# Side-chain changes in a minibinder against a DUF488 domain-containing protein

Target, a DUF488 domain-containing protein from Auritidibacter ignavus: MLHSDHGVVGLGYQGLSLDEYVSRVVDAGADIVVDVRLNAISRKPGFSKTRLSAALGHAGVQYEHFRMLGNPKDNRQGFWNPDSFEGVQSRRHFANLLRQDEPWQAVRLIADLARERKVVLLCFEACEEHCHRSIILKSVQELLEGASVISC

Starting design, a 94-residue minibinder: NEAEEGLSPRERENLRSARRILRRNGADGLSGLSRRDVRAWLELFAWFDAEYIYVIVRKILRRERVRSAAELAREVLRIGEQLSDDDEDFFEED

Backbone model:
């Protein structure tokens, strides 16, 4: 096994053109991009849902928008300062939101996909620690690690 | 149309999008794009995503009347430069 053809990784689009983002997604071997923004809209050309989904689809990559995994606007500023009290509180708050029924069902679905497919989580920030996707990734990876011990 | 002479296939697609945005927001009367209008709208598509432009146009046209497509494009540019991807209140749907 030289590399895995399944699992979950994050890739933010800050600093990337649409073509560059799609190229990196393809190079990662992605089967599906899961958009974890609260709203699938961006001022940056190509990164609102319609054009993004079409560009990925043309490259053979599925697109889904999981709005229930979005970070509420009033909880975002703390992510820019991870070591601050606000940063710790914002991360704890988002982790708690993930444990509600609908968000957690989405986390489980991503884990299920990732057992057999390569999943890329999409949000804006290039730095994963500045984005709520880091917490989603951690939750998915914990589920995958438990599942990899149990034979299916 | 002489205003569209020399445009690339992508630029023509962007103008089709501009006309669609205008029609969907009840401003089909502005869709007769002059050369000045074409230049202004192509500049918007160079900087902003089409769905981003659409939402801003909707918000402008709910509040005020504009006299030309170029005037509308300038207002979209002004507002769009002030917003960031994190300004979700502006983009939320009820």
């Amino acid at each position: 096994m030289l590399h895995s053809d399944h699992g979950v990784v994050g890739l933010g689009y800050q600093g990337l053109s649409l073509d560059e983002y799609v190229s990196r997604v393809v190079d990662a071997g992605a089967d599906i991009v899961v958009d974890v923004r609260l709203n699938a809209i961006s001022r940056k050309p190509g990164f609102s849902k319609t054009r993004l989904s079409a560009a990925l689809g043309h490259a053979g990559v599925q697109y889904e928008h999981f709005r229930m995994l979005g970070n509420p606007k009033d909880n975002r500023q703390g992510f820019w300062n991870p070591d601050s009290f606000e940063g710790v509180q914002s991360r704890r708050h988002f982790a708690n939101l993930l444990r509600q029924d609908e968000p957690w069902q989405a986390v489980r679905l991503i884990a299920d996909l990732a057992r057999e497919r390569k999943v890329v989580l999409l949000c804006f920030e290039a730095c994963e620690e500045h984005c709520h996707r880091s917490i989603i990734l951690k939750s998915v990876q914990e589920l995958l690690e438990g599942a990899s011990v149990i034979s299916c | 149309n002489e205003a569209e002479e020399g445009l690339s296939p992508r630029e023509r697609e962007n103008l089709r999008s501009a006309r669609r945005i205008l029609r969907r927001n009840g401003a089909d009367g502005l869709s007769g794009l002059s050369r000045r209008d074409v230049r202004a709208w192509l500049e918007l598509f160079a900087w902003f995503d089409a769905e981003y432009i659409y939402v801003i146009v909707r918000k402008i046209l709910r509040r005020e009347r504009v006299r030309s497509a170029a005037e509308l494009a300038r207002e979209v540019l002004r507002i769009g430069e002030q917003l960031s991807d994190d300004d979700e209140d502006f983009f939320e749907e009820d």

The site centered on a target loop running from Arg37 to Ser48, flanked by helical residues including Lys49, Thr50 and Arg76. It offered positive charges, exposed backbone groups and the hydrophobic Leu38 and Ile41. The binder met it with a loop leading into helix 3 (residues 48 to 55) and with an acidic C-terminal loop. All structures and effects on binding were computed, and none was measured.

## Trial 1. Positions 48 and 51

Changing binder phenylalanine 48 to leucine and glutamate 51 to aspartate was predicted to be damaging relative to the starting design. Phe48 had packed on target Arg43, while Glu51 had hydrogen-bonded to target Thr50 and the backbone of Lys49 and Thr50. The variant could not be placed reliably. Either smaller side chain may have fallen short of its partner.

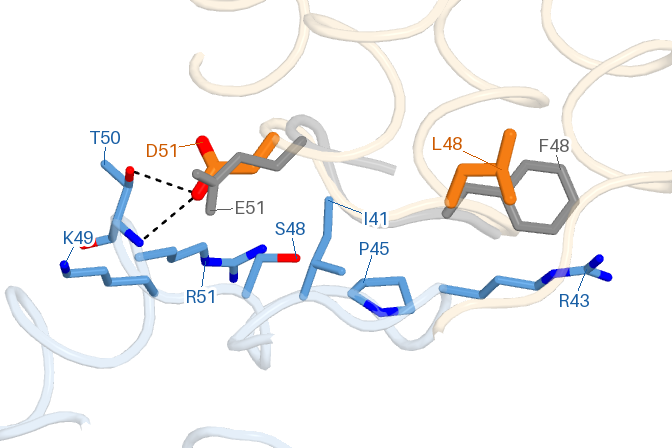
Binder Leu48 and Asp51 near target Arg43, Lys49 and Thr50, with old side chains in gray, new ones in orange and target residues in blue. These views use one predicted model apiece and draw its polar contacts as dashes; the text goes by what most predictions agree on, which may be fewer bonds.

## Trial 2. Position 88

Binder glutamate 88 to asparagine was predicted to be tolerated, scoring about level with the current lead. Packing on target Leu38 and a salt bridge with Arg76 gave way to a hydrogen bond with Asn39, and the backbone of binder Gly80 gained a bond to target Arg43. These gains may have offset the losses. The change was not retained.

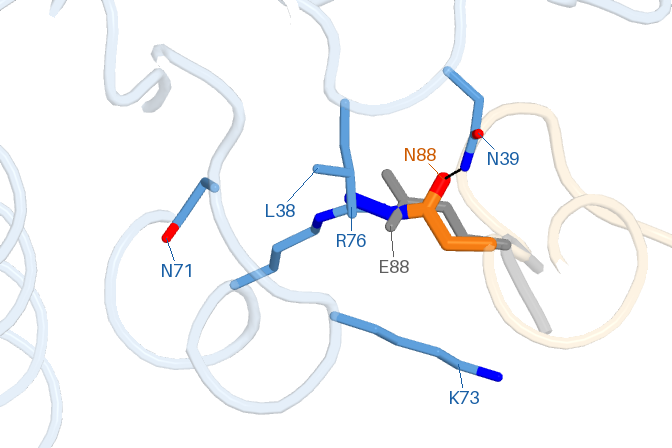
The change from binder Glu88 to asparagine, near target Leu38, Asn39 and Arg76.

## Trial 3. Positions 51 and 91

Binder glutamate 51 to histidine, with phenylalanine 91 to methionine, scored below the current lead. No dependable binding arrangement emerged. Histidine probably could not reproduce the carboxylate's bonds to the target backbone, but the ring that had packed on target Ile41 was also gone.

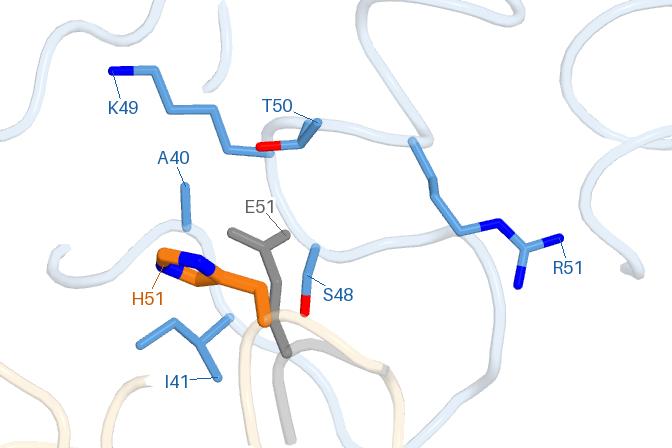
The change from binder Glu51 to histidine, near target Ser48, Lys49 and Thr50.

## Trial 4. Positions 51 and 92

Changing binder glutamate 51 to arginine and glutamate 92 to glutamine was computed to be unfavorable. The binder's position became uncertain. Glu92 had only grazed target Leu38 and Asn39, so the likelier cause was Arg51, which put a positively charged hydrogen-bond donor where the target's backbone NH groups call for an acceptor.

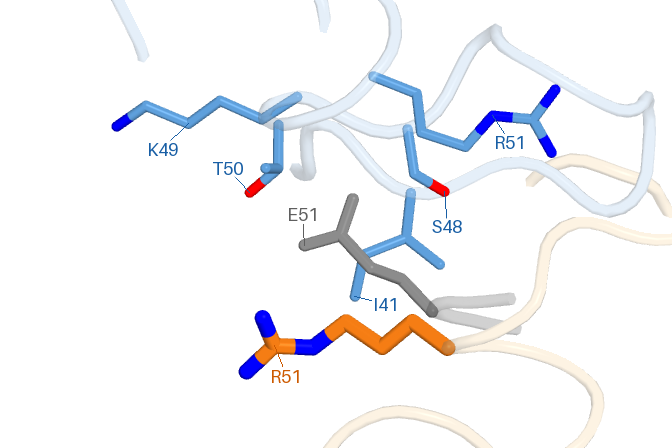
The change from binder Glu51 to arginine, near target Lys49, Thr50 and Arg51.

## Trial 5. Positions 47 and 51

Binder tryptophan 47 to asparagine, with glutamate 51 to histidine, was predicted to be damaging. Trp47, in helix 2, had made only marginal contact with target Arg43 and Pro45. The complex was again poorly defined, consistent with a need for Glu51, although that residue was never changed alone.

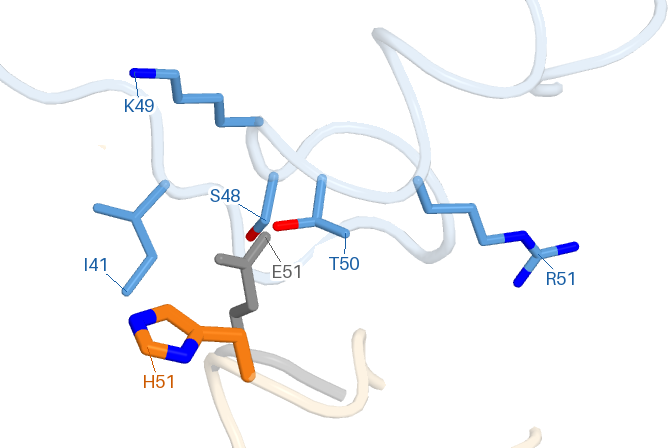
The change from binder Glu51 to histidine, beside target Ile41, Ser48 and Thr50.

## Trial 6. Positions 47 and 83

Changing binder tryptophan 47 to isoleucine and leucine 83 to glutamine was computed to be favorable, and this design became the current lead. Ile47 remained peripheral, and Gln83 kept the backbone hydrogen bond to target Arg43.

The differences lay nearby. Binder Gly80 gained a backbone bond to target Arg43. Binder Asp85 traded its side-chain bonds to target Ser42 and the Arg43 backbone for a salt bridge with Arg43 and a bond from its own backbone to Ser42. The benefit may therefore have been indirect, and neither change could be credited alone.

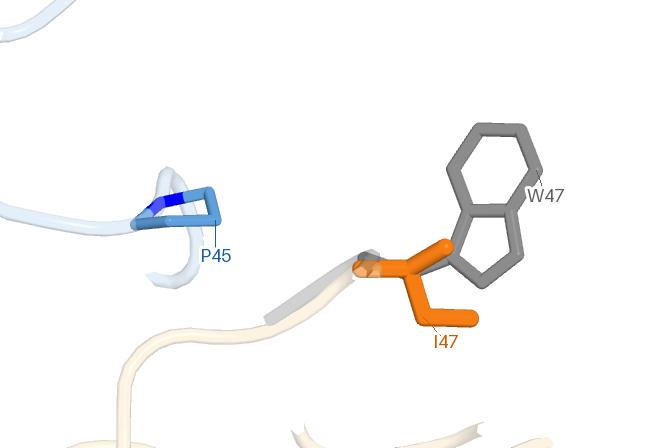
The change from binder Trp47 to isoleucine, near target Pro45.

## Trial 7. Positions 48 and 89

Binder phenylalanine 48 to aspartate, with aspartate 89 to glutamine, scored far below the current lead. The binder had no clear placement. The changes removed both the ring against target Arg43 and the charge of Asp89, which had packed on target Lys73 and formed a salt bridge with Arg76. A new acid near Arg43 evidently did not compensate.

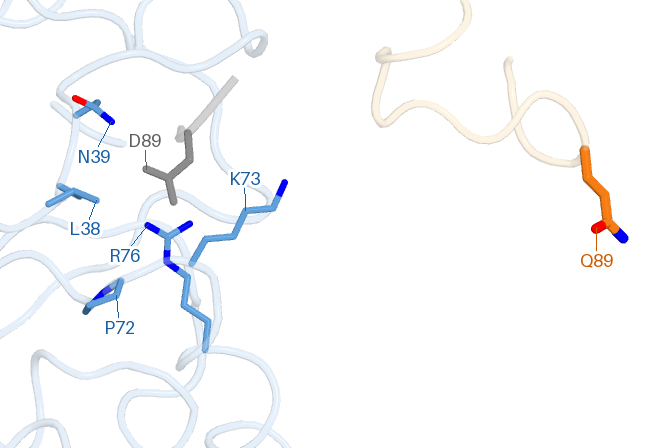
Binder Gln89 in place of aspartate, overlaid on the earlier design's pose near target Lys73 and Arg76.

## Trial 8. Positions 48 and 51

Changing binder phenylalanine 48 to glutamine and glutamate 51 to threonine was predicted to be severely damaging. The model settled on no reliable complex. Glutamine lacks an aromatic face for target Arg43, and threonine was probably too short to inherit the bonds to target Lys49 and Thr50.

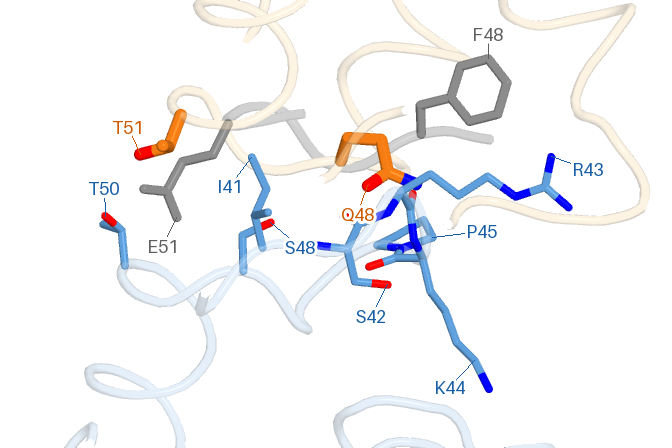
Binder Gln48 and Thr51, overlaid on the earlier design's pose near target Arg43, Ser48 and Thr50.

## Trial 9. Positions 48 and 49

Binder phenylalanine 48 to methionine, with aspartate 49 to alanine, was computed to be strongly unfavorable. Asp49 had packed on target Pro45 and Ser48, hydrogen-bonded to Ser48 and the Gly46 backbone, and paired backbone to backbone with Arg43. Alanine cannot make those side-chain bonds, which, along with the loss of the Phe48 ring, may explain why the binding mode became uncertain.

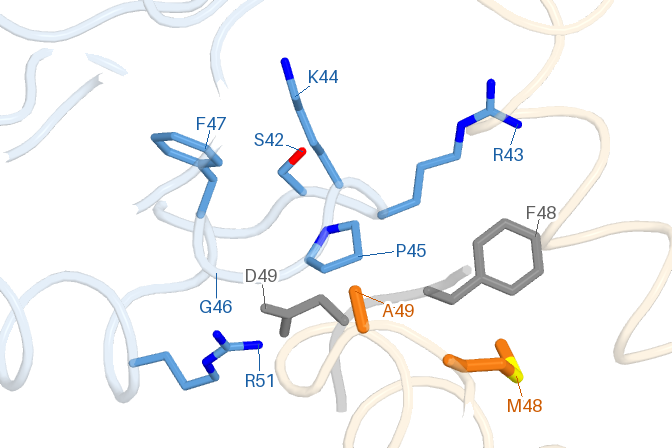
Binder Met48 and Ala49, overlaid on the earlier design's pose near target Arg43, Pro45 and Gly46.

## Trial 10. Positions 52 and 55

With binder tyrosine 52 changed to asparagine and valine 55 to leucine, the design scored well below the current lead. In helix 3, Tyr52 had rested on target Ser42 and Arg43, and Val55 on Ile41. No convincing complex was predicted. Asparagine may have covered too little surface, or leucine may have crowded the contact.

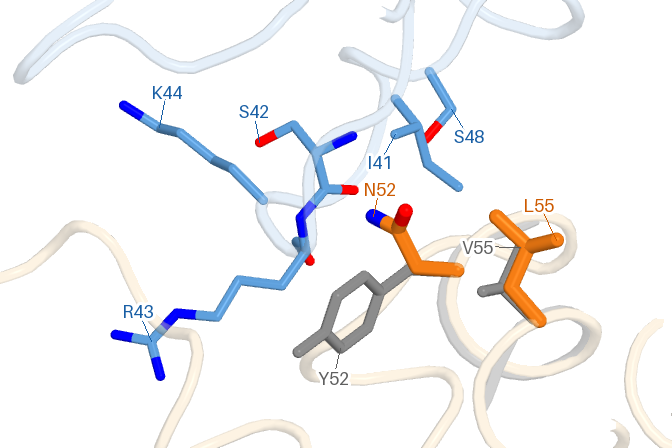
Binder Asn52 and Leu55, overlaid on the earlier design's pose near target Ile41, Ser42 and Arg43.

## Trial 11. Positions 51 and 52

Changing binder glutamate 51 to proline and tyrosine 52 to phenylalanine was predicted to be highly damaging. The binder lost its defined position. Phenylalanine preserved the ring that had lain on target Ser42 and Arg43, whereas proline removed the carboxylate bonded to target Lys49 and Thr50 and constrained the helix backbone, making it the likelier cause.

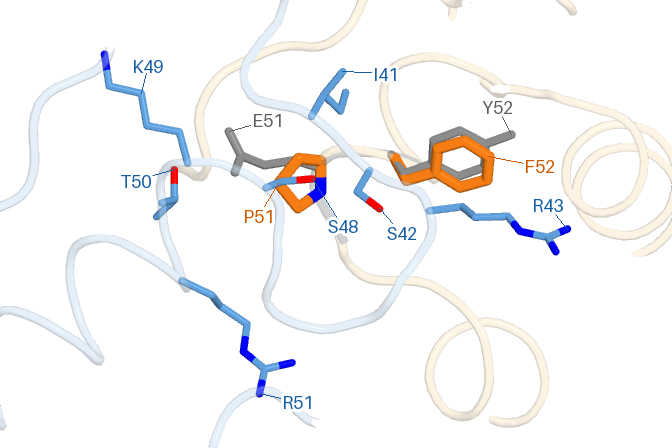
Binder Pro51 and Phe52, overlaid on the earlier design's pose near target Ser42, Arg43, Lys49 and Thr50.

## Trial 12. Positions 49 and 81

Binder aspartate 49 to tyrosine, with glutamate 81 to lysine, scored far below the current lead. The docking was unresolved. Tyrosine probably could not replace a compact carboxylate in the target's turn from Pro45 to Ser48. Glu81, in helix 4, had only brushed target Arg43, but reversing its charge could have added repulsion.

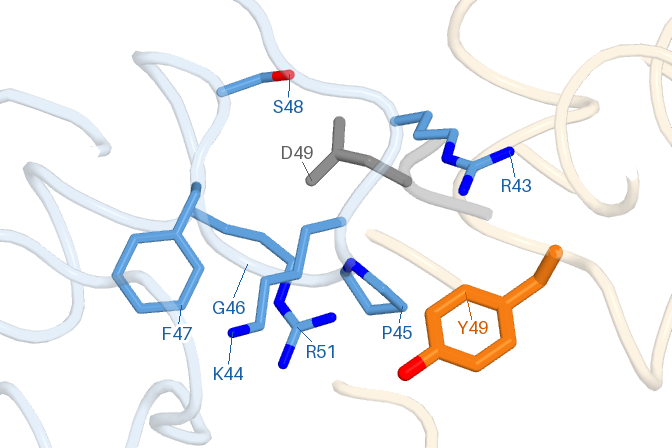
Binder Tyr49 in place of aspartate, overlaid on the earlier design's pose near target Pro45, Gly46 and Ser48.

## Trial 13. Positions 52 and 89

Changing binder tyrosine 52 to tryptophan and aspartate 89 to tyrosine was computed to be very unfavorable. No trustworthy arrangement was found. Tryptophan may have been too large against target Ser42 and Arg43, and, as in trial 7, position 89 could no longer form a salt bridge with target Arg76.

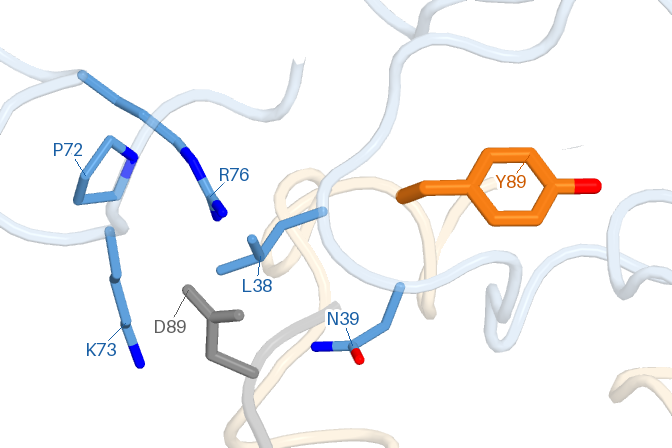
Binder Tyr89 in place of aspartate, overlaid on the earlier design's pose near target Lys73 and Arg76.

## Trial 14. Position 84

Binder serine 84 to aspartate was predicted to be damaging. Both residues made only glancing contact with target Arg43. However, binder Asp85 lost its backbone bond to target Ser42 and its packing on Lys44, and binder Glu88 lost its backbone bond to target Asn39. The added acid apparently shifted the binder's loop without finding a partner.

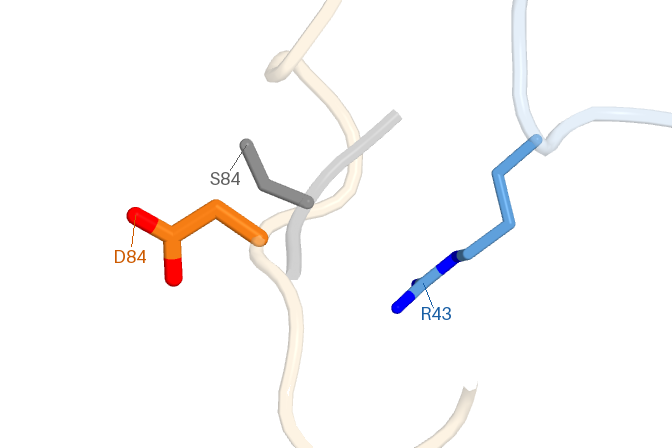
The change from binder Ser84 to aspartate, near target Arg43.

## Trial 15. Position 87

Binder aspartate 87 to glutamate was predicted to be advantageous, giving a new current lead. Asp87 had made no consistent target contact. Glu87 packed on target Arg37, Leu38 and Arg76, hydrogen-bonded to the backbone of Leu38 and Asn39, and formed a salt bridge with Arg76. The extra methylene presumably brought the same charge within reach.

Binder Glu88 gave up its contacts with target Arg37 and Leu38 and gained a backbone-to-backbone bond with Ile41. Binder Tyr52 also gained packing on target Ile41, while binder Glu51 stopped packing on target Thr50.

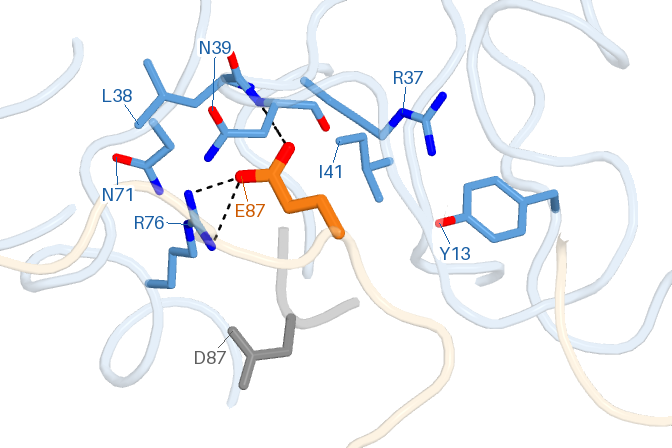
The change from binder Asp87 to glutamate, near target Arg37, Leu38, Asn39 and Arg76.

## Trial 16. Positions 52 and 88

Binder tyrosine 52 to phenylalanine, with glutamate 88 to tyrosine, scored far above the current lead, and both changes were kept. Phe52 retained the packing on target Ile41, Ser42 and Arg43, suggesting that the hydroxyl was dispensable and that proline had caused the decline in trial 11. Tyr88 lost a backbone bond to target Asn39, but kept the one to Ile41 and now packed on that residue. Better burial of Ile41 was a plausible explanation, although the two changes were not separated.

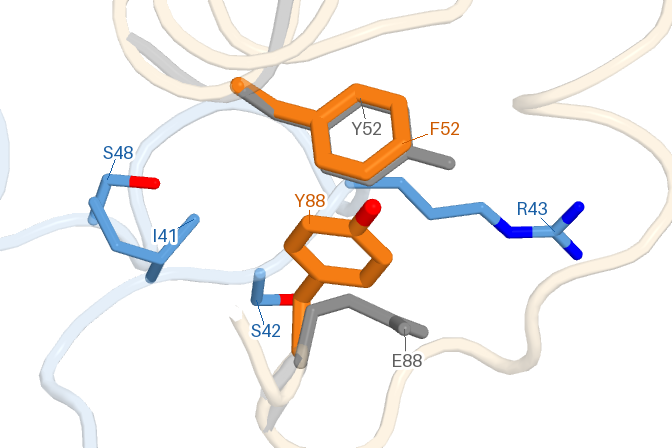
Binder Phe52 and Tyr88 near target Ile41, Ser42 and Arg43.

## Final design and target preferences

The best design came from trial 16 and carried Ile47, Phe52, Gln83, Glu87 and Tyr88. It scored far above the starting design, and its interface was predicted with confidence.

Final sequence: NEAEEGLSPRERENLRSARRILRRNGADGLSGLSRRDVRAWLELFAIFDAEFIYVIVRKILRRERVRSAAELAREVLRIGEQQSDDEYDFFEED

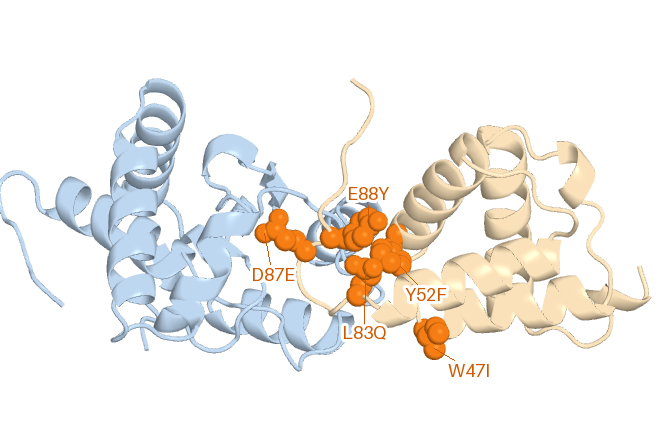
The final complex, with the target in pale blue, the binder in pale orange and side chains that differ from the start as orange spheres.

The predictions favored carboxylates of the right reach for the target's exposed backbone and basic residues. Binder Asp49 fitted the turn at target Gly46 and Ser48, binder Glu51 bonded to target Thr50, and binder Asp85 paired with target Arg43. Binder Glu87 and Asp89 shared target Arg76, with glutamate preferred to aspartate at 87. Aromatic rings were favored around the same target loop: binder Phe48 on Arg43, Phe52 across Ile41 to Arg43, and Tyr88 on Ile41. The binder's backbone at 49, 80, 83, 85 and 88 supplied further hydrogen bonds.

The predictions argued against replacing binder Phe48, Asp49, Glu51 or Asp89, and against asparagine or tryptophan at 52, although all of that evidence came from paired changes. They also disfavored aspartate at 84, suggesting that negative charge suited this basic site only where it could reach a partner without disturbing the binder's loop.